# A nanobody against an S1 motif domain

The binder covers a patch of strands and loops on an S1 motif domain-containing protein from an unclassified Methanosphaera. The patch combines phenylalanine and isoleucine side chains with several asparagines and the positive charges of arginine and lysine.

Target sequence: MKNSKWETIQRNNWNPEIGDKIEGKLISVTKSEGNFIINIYVLLTSENKKVKVFGCTHLDELMDEVEINDYLRITYNGLKKTSNGYSMKIFNVERRINDEE

Starting nanobody: QVQLQESGGGLVQPGGSLRLSCAASGFTVSDYAMGWFRQAPGKEREFVAASIERLLLTNYADSVKGRFTISTDNAKNTVYLQMNSLNSGDTAVYYCAALDLNDLEGGSPDEYSYWGQGTQVTVSS

Predicted structure:
């Protein structure tokens, strides 16, 4: 890991198709404040790349149970219709136990 | 080259409806926060509606909730604002705006990077 304050900016935001997974260490959680309040989860992958994962209703509920530095695997499972007819994105979040570096 | 082009403004009677369109080029609208803003003469530009389709998020100003609907046609790369039950307080120039999701940062206010030229909506009997 570089000690520099400068980092190459990449378009590394996770935009999954159904069944896609992303793995990494949760290194930050911040919020965008504007017309929307959106949690931004940053995962550091095993390839040492930072990837933004944008929050939404179901993902935020799951991510409330994790902590910074947890090693996670997030799976996108598609859309589910709620009983009142809205669509919601569905995820699975797994935390590695006994993580090794 | 990012371009946003609004259309659909005009003169309408109170209680009437209009649909504004914002045709986008140079980016994919589903990857952006897309917004509508308006500015009446002598007033500051104000938020009307916004959406992030990829995240299934919408937001509306309180003054337009229930009357206005933002929507997206991905095949045409176009965002719409359906305006119903119009009243004189809705008279303004309406602007389409776009913000790249990669420019969202924690702890800072969002600012839209791209703006259209605006389309006039006038509500008058």
């Amino acid at each position: 890991m570089k000690n520099s304050k400068w980092e190459t900016i990449q378009r590394n935001n996770w935009n999954p198709e159904i069944g896609d997974k992303i793995e990494g260490k949760l290194i930050s959680v911040t919020k965008s404040e504007g017309n929307f309040i959106i949690n931004i989860y940053v995962l550091l992958t095993s390839e040492n790349k930072k990837v933004k994962v944008f929050g939404c209703t179901h993902l935020d509920e799951l991510m409330d149970e994790v902590e910074i530095n947890d090693y996670l695997r997030i799976t996108y499972n598609g859309l589910k219709k709620t009983s009142n007819g809205y669509s919601m994105k569905i995820f699975n979040v797994e935390r590695r136990i006994n993580d090794e570096e | 080259q990012v371009q946003l082009q609004e259309s659909g403004g005009g003169l309408v009677q109170p209680g009437g409806s209009l649909r504004l369109s914002c045709a986008a080029s140079g980016f994919t609208v589903s990857d952006y926060a897309m917004g509508w803003f308006r500015q009446a003469p002598g007033k500051e530009r104000e938020f009307v509606a916004a959406s992030i389709e990829r995240l299934l998020l919408t937001n509306y100003a309180d003054s337009v909730k229930g009357r206005f609907t933002i929507s997206t046609d991905n095949a045409k790369n176009t965002v719409y604002l359906q305006m119903n039950s119009l009243n004189s307080g809705d008279t303004a120039v309406y602007y389409c705006a776009a913000l790249d999701l990669n420019d969202l940062e924690g702890g800072s206010p969002d600012e839209y990077s791209y703006w259209g030229q605006g389309t006039q909506v006038t509500v008058s009997s």

All structures and outcomes here are computed rather than measured, so real binding may differ. Numbering runs sequentially along each chain, without an antibody scheme. Every change is made in the binder, and each candidate is built on and compared with the running best, initially the starting nanobody.

## 1. Leu57→Met

What does Leu57→Met in CDR2 do?

Prediction: Essentially no difference, and leucine stays. Both side chains rest against target Phe36 and Ile38, suggesting that either hydrophobic shape suits this spot.

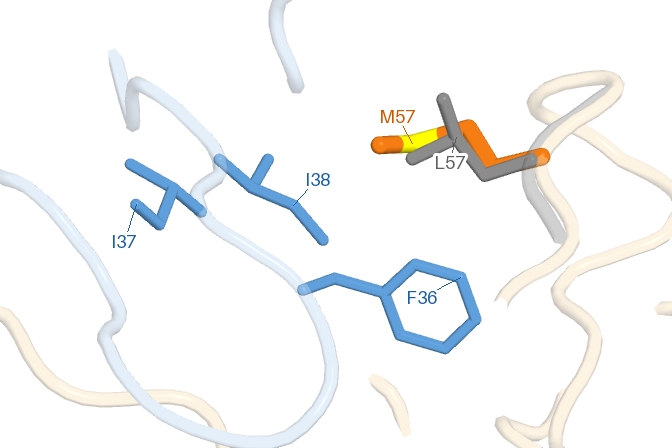
Leu57→Met beside target Phe36, Ile37 and Ile38, with the old side chain gray, the new one orange and target residues blue. These views use one predicted model apiece and draw its polar contacts as dashes; the text follows the consensus of the predictions, so the two can differ.

## 2. Arg54→Ile and Gly107→Pro

How does Arg54→Ile in CDR2 fare alongside Gly107→Pro in CDR3?

Prediction: The pair brings a predicted loss. Ile54 keeps the backbone hydrogen bond to target Lys89 but lacks arginine's hydrogen bond to target Asn13 and contact with Asn15. Pro107, having no backbone NH, drops glycine's bond to target Lys31. Nearby, binder Leu104 loses contacts while Glu105 adds some. Either change could be responsible.

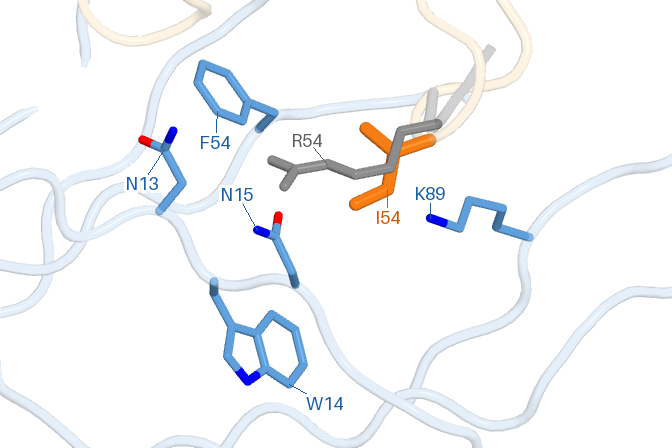
Arg54→Ile with target Asn13, Asn15 and Lys89.

## 3. Leu101→Phe and Tyr112→Thr

What follows from Leu101→Phe and Tyr112→Thr, both in CDR3?

Prediction: A large predicted loss. In the running best, Leu101 lies against target Phe54, while Tyr112 touches and hydrogen-bonds to target Asn35. The candidate cannot be placed reliably on the target, so its contacts cannot show which change matters.

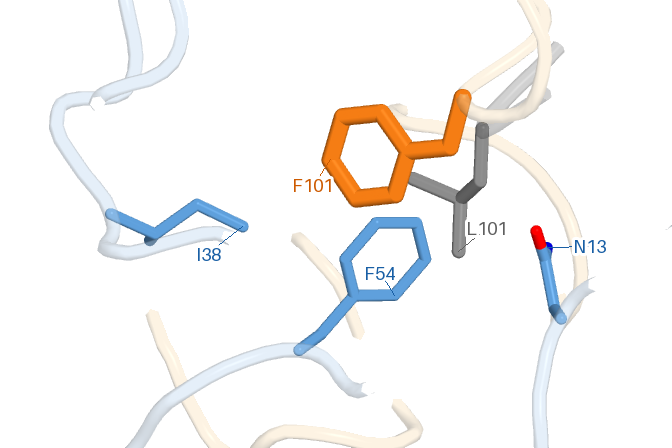
Leu101→Phe near target Asn13, Ile38 and Phe54.

## 4. Arg54→Gly

What if Arg54→Gly removes this CDR2 side chain?

Prediction: A loss is predicted. The backbone bond to target Lys89 survives, but the contacts with target Asn13 and Asn15 go, as does binder Asp110's hydrogen bond to target Ser32. Arginine's long, polar side chain probably provides a reach that neither glycine nor isoleucine can match.

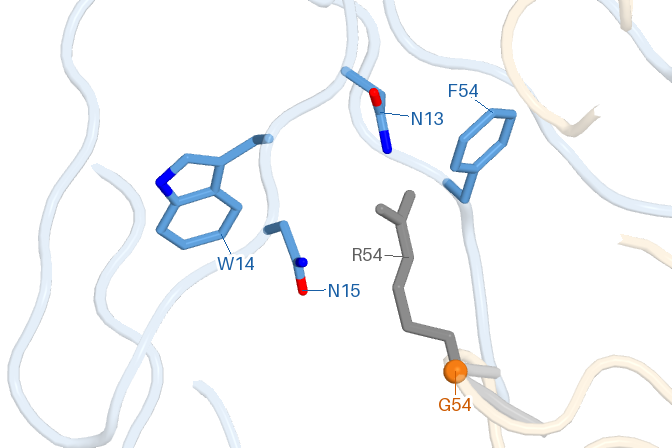
Arg54→Gly with target Asn13, Trp14 and Asn15.

## 5. Asp110→Thr and Tyr112→Trp

How do Asp110→Thr and Tyr112→Trp in CDR3 compare with the running best?

Prediction: They come out about level and are not kept. Thr110 hydrogen-bonds to the backbone of target Glu33 but gives up aspartate's contacts with target Ser32 and Gly34. Trp112 preserves tyrosine's interactions with target Asn35 and also reaches target Phe36, which binder Asn59 stops touching. Another hydrogen-bonding aromatic seems acceptable at 112, at least in this pairing.

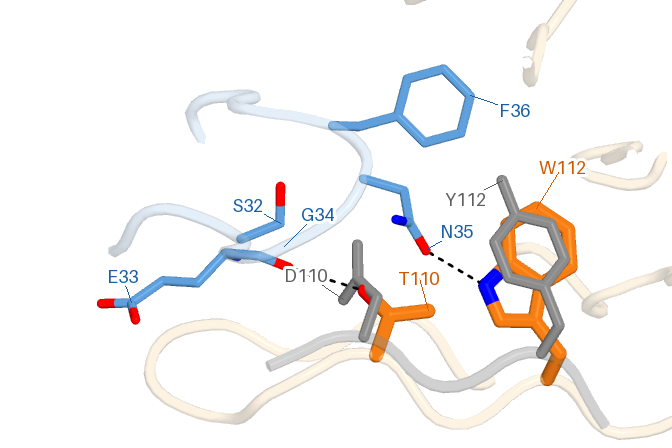
Asp110→Thr and Tyr112→Trp along the target loop from Ser32 to Phe36.

## 6. Ala50→Pro and Asp100→Tyr

What comes of combining Ala50→Pro in CDR2 with Asp100→Tyr in CDR3?

Prediction: The predicted loss is large, and no dependable binding arrangement emerges. Ala50 ordinarily touches target Phe36, and Asp100 forms a salt bridge with target Arg11. Proline may distort the backbone and tyrosine removes the charge, but their effects cannot be separated.

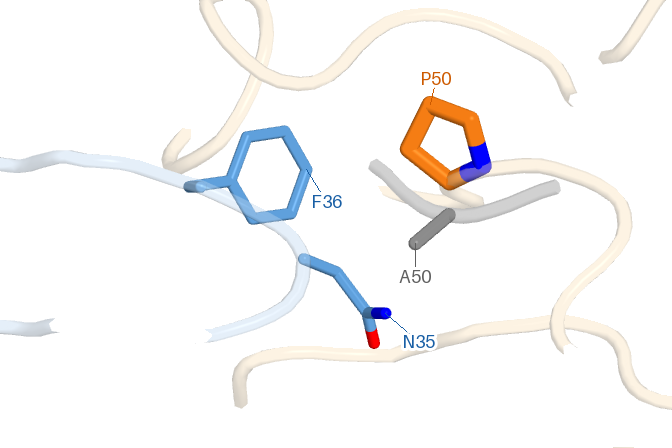
Ala50→Pro, laid onto the earlier design's pose, near target Asn35 and Phe36.

## 7. Ile52→Asn

What is the effect of Ile52→Asn in CDR2?

Prediction: This change alone gives a large predicted loss, leaving the binder's placement uncertain. Isoleucine presses against the ring of target Phe36. Asparagine is similar in size but polar, and burying its amide there would likely cost hydrogen bonds to water without replacing them.

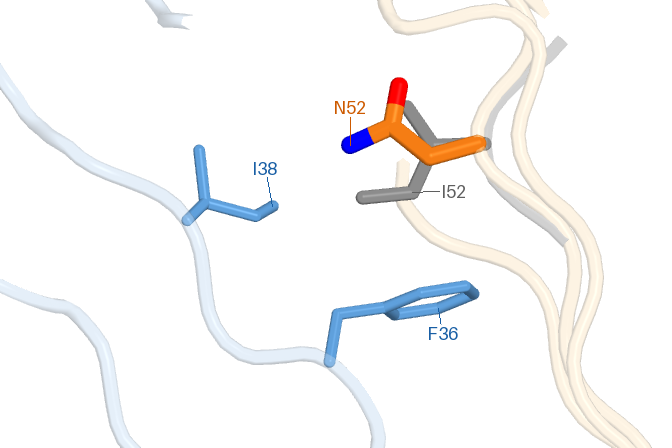
Ile52→Asn, superimposed on the earlier design's pose, with target Phe36 and Ile38.

## 8. Ser51→Asp

Where does Ser51→Asp in CDR2 leave the design?

Prediction: About where it was, so serine remains. Either residue only grazes target Phe36, which may explain the tolerance. Binder Asp110 loses its bond to target Ser32, and binder Tyr112 its packing against target Asn35, without evident cost.

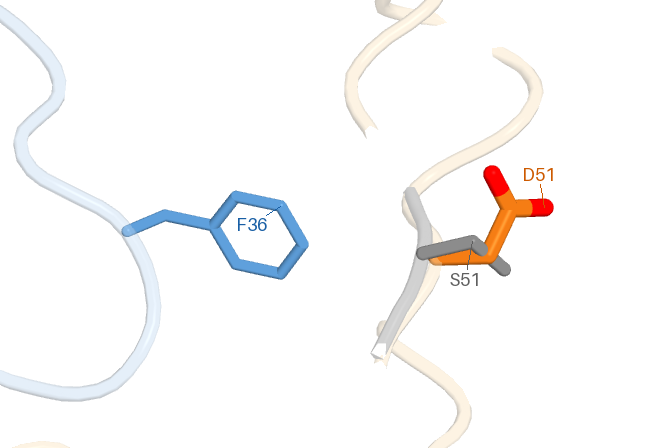
Ser51→Asp near target Phe36.

## 9. Tyr112→Ala

How does the design respond to Tyr112→Ala in CDR3?

Prediction: With a large predicted loss and no trustworthy model of the complex. Alanine's methyl group is unlikely to replace tyrosine's packing and hydrogen bond at target Asn35. Together with the threonine and tryptophan candidates, this suggests that 112 needs a large aromatic side chain.

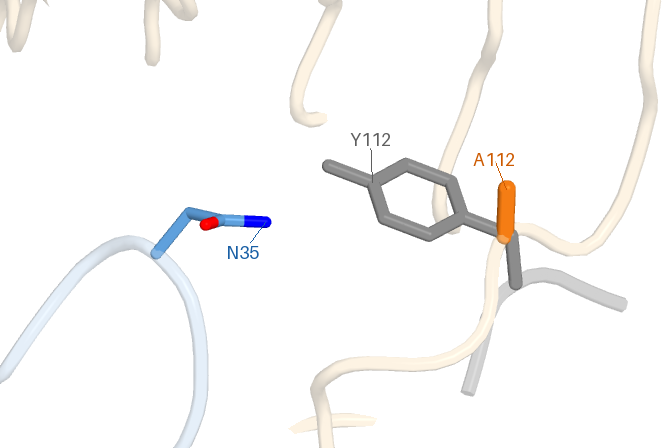
Tyr112→Ala beside target Asn35.

## 10. Ala50→Ile and Leu56→Phe

What do Ala50→Ile and Leu56→Phe do together in CDR2?

Prediction: They produce a large predicted loss. Beforehand, Ala50 meets target Phe36, and Leu56 lies against target Ser87 and Lys89. Either larger replacement might crowd the interface, but the candidate's position is too uncertain to tell.

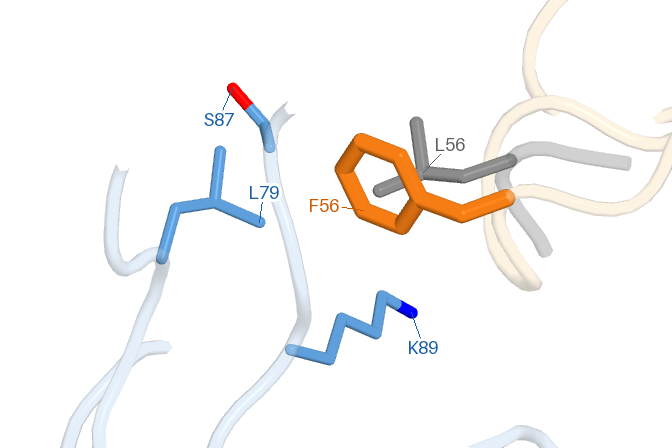
Leu56→Phe with target Leu79, Ser87 and Lys89.

## 11. Asp110→Phe

What happens with Asp110→Phe in CDR3?

Prediction: A predicted gain makes this the new running best. Phe110 keeps the backbone bond with target Glu33 and the contact with Gly34, trading the hydrogen bond to target Ser32 for packing against target Phe36. Covering that ring with another aromatic appears to be worth more than the polar contact.

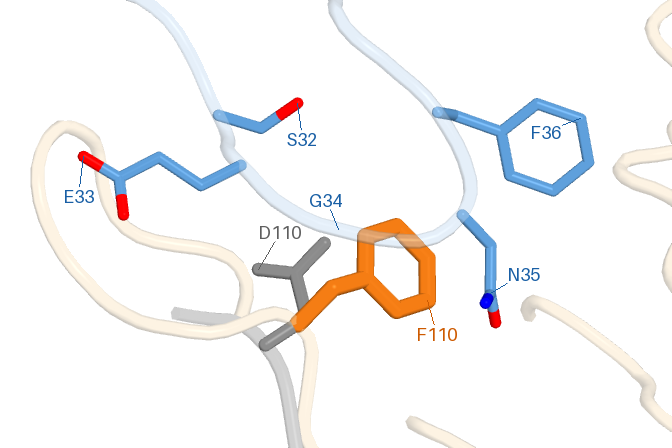
Asp110→Phe along target residues Ser32 to Phe36.

## 12. Leu101→Ile and Pro109→Leu

How do Leu101→Ile and Pro109→Leu in CDR3 fare?

Prediction: The result is a predicted loss. Position 101 still meets target Phe54, and 109 still only brushes target Glu33. However, binder Asn102 loses its bond to the backbone of target Asn12, and binder Leu104 leaves target Ser32. Altered branching or the removal of proline's rigidity may shift the loop.

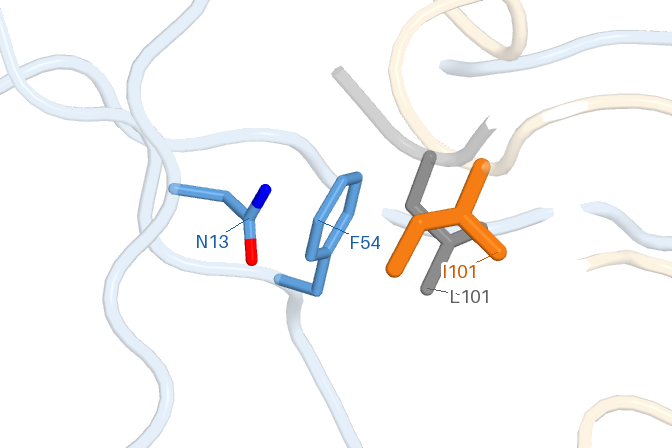
Leu101→Ile near target Asn13 and Phe54.

## 13. Asn59→Phe and Asn102→Asp

What results from Asn59→Phe in CDR2 with Asn102→Asp in CDR3?

Prediction: A gain is predicted, and both changes join Phe110 in the running best. Asp102 retains asparagine's contacts with target Arg11, Asn12, Asn13 and Lys52, adding a salt bridge to that arginine and a bond to the Asn13 backbone. Phe59 gives up a hydrogen bond to the backbone of target Asn35 but stays against target Phe36.

Packing around that target ring also shifts: binder Ala33 and Leu104 arrive as Ala50 and Leu57 leave, and binder Ile52 reaches target Ile38. Charge pairing and hydrophobic fit may both contribute, so neither change gets sole credit.

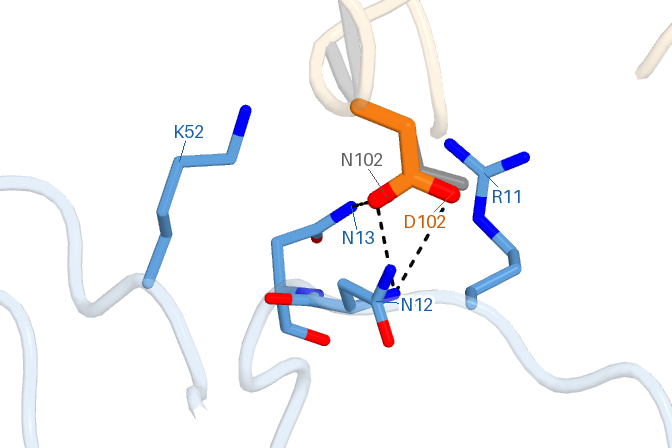
Asn102→Asp with target Arg11, Asn12, Asn13 and Lys52.

## 14. Phe59→Met

What does Phe59→Met do in CDR2?

Prediction: It gives a predicted loss. Methionine keeps the contact with target Phe36 and adds Asn35, but the surrounding packing largely reverts. Binder Ala33 and Leu104 leave target Phe36, binder Ala50 and Leu57 return, and binder Ile52 loses target Ile38. A rigid ring may organize this cluster better than a flexible chain.

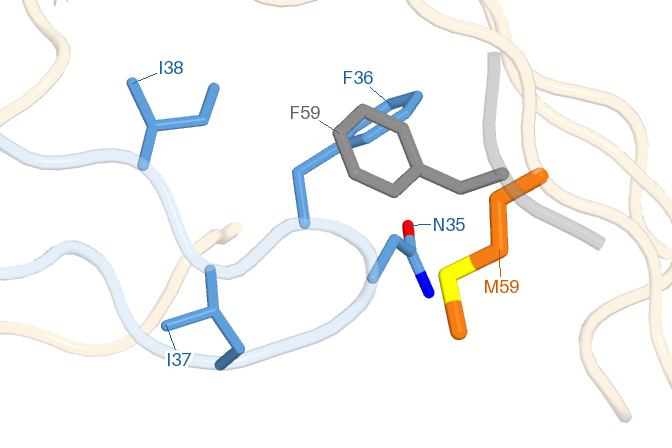
Phe59→Met beside target residues Asn35 to Ile38.

## 15. Phe110→Glu

How does Phe110→Glu in CDR3 turn out?

Prediction: As a predicted loss. In the running best, Phe110 lies along the target loop from Ser32 to Phe36. Glutamate hydrogen-bonds to target Asn35 but releases Ser32 and Glu33, while binder Tyr112 loses its hold on Asn35. This loop seems to favor a broad ring over either acidic side chain.

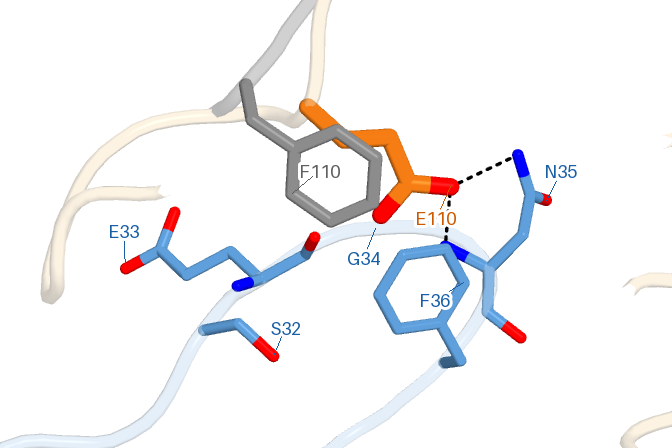
Phe110→Glu with target residues Ser32 to Phe36.

## 16. Ile52→Met

What is expected of Ile52→Met in CDR2?

Prediction: A loss, which the modelled contacts do not explain, since both side chains touch target Phe36 and Ile38. Given the asparagine result as well, isoleucine's branched shape may matter alongside its hydrophobicity.

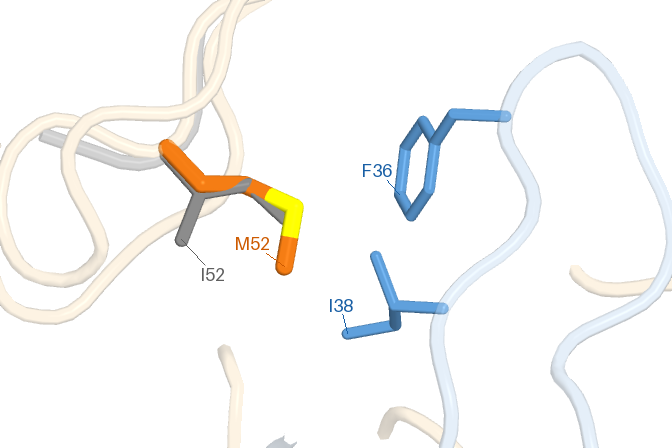
Ile52→Met beside target Phe36 and Ile38.

## 17. Phe59→Ser

Where does Phe59→Ser in CDR2 lead?

Prediction: To a predicted loss, despite a new salt bridge from binder Asp31 to target Arg11. Serine still touches target Phe36, but binder Ala33, Ile52 and Leu104 lose the same contacts as with Met59. The repetition supports the idea that phenylalanine helps arrange its neighbors.

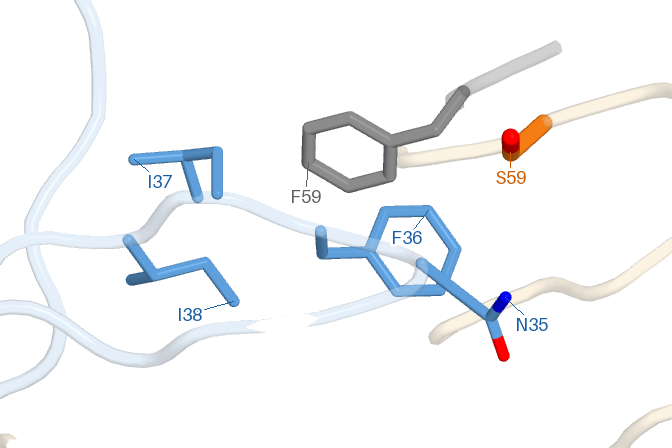
Phe59→Ser near target residues Asn35 to Ile38.

## 18. Leu104→Phe

What effect does Leu104→Phe have in CDR3?

Prediction: A large loss is predicted. Both residues touch target Ser32, Phe36, Ile38, Ile40 and Phe54 and bond through the backbone to target Lys52. Elsewhere, binder Tyr112 disengages from target Asn35, and binder Arg54 approaches the like charge of target Arg11. The extra bulk may disturb the wider interface.

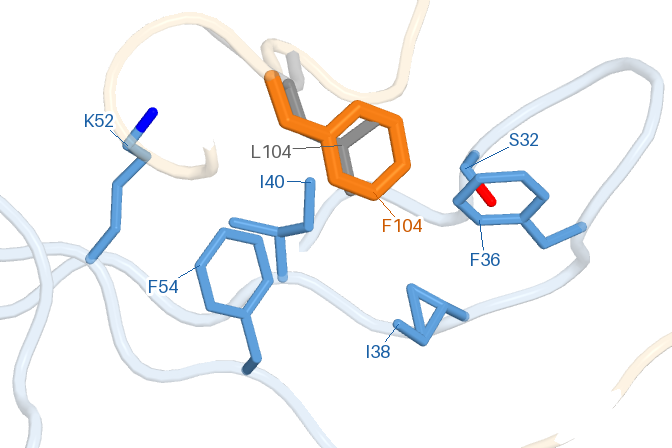
Leu104→Phe among target Phe36, Ile38, Ile40 and Phe54.

## 19. Gly107→Lys

What follows from Gly107→Lys in CDR3?

Prediction: The candidate shows a large predicted loss. Glycine now only skims target Lys31 and Glu33, and lysine skims just the latter. Yet binder Leu104 loses target Ile38 and Lys52, and binder Asp102 loses target Asn12. Glycine probably permits a loop shape that other residues disfavor, consistent with the earlier proline candidate.

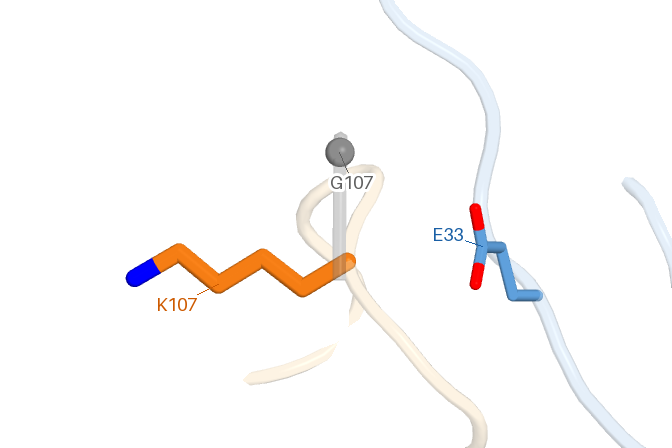
Gly107→Lys near target Glu33.

## What this target wants from a binder

Candidate 13 is the overall best. It carries Asn59→Phe, Asn102→Asp and Asp110→Phe, together a large predicted gain over the start.

Final sequence: QVQLQESGGGLVQPGGSLRLSCAASGFTVSDYAMGWFRQAPGKEREFVAASIERLLLTFYADSVKGRFTISTDNAKNTVYLQMNSLNSGDTAVYYCAALDLDDLEGGSPFEYSYWGQGTQVTVSS

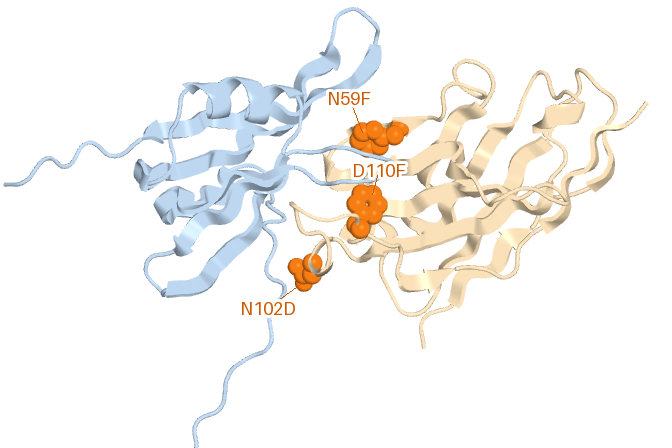
The whole final complex, with the target pale blue, the binder pale orange and side chains that differ from the start as orange spheres.

The predictions favor a closely fitted hydrophobic cluster around target Phe36: phenylalanine at binder positions 59 and 110, isoleucine at 52 and leucine at 104. Beside it, target Asn35 appears best served by a hydrogen-bonding aromatic at binder position 112.

On the polar side, they favor binder Arg54 reaching target Asn13 and Asn15. The best design also pairs binder Asp100 and Asp102 with target Arg11, although neither is tested alone.

They disfavor a polar residue at binder position 52, a small one at 112, an acid at 110, extra bulk at 104 and the replacement of Gly107. Ala50 and Leu101 also seem worth keeping, though that evidence comes only from paired changes. A side chain that keeps its own contacts can still bring a predicted loss, so its effect on its neighbors deserves equal attention.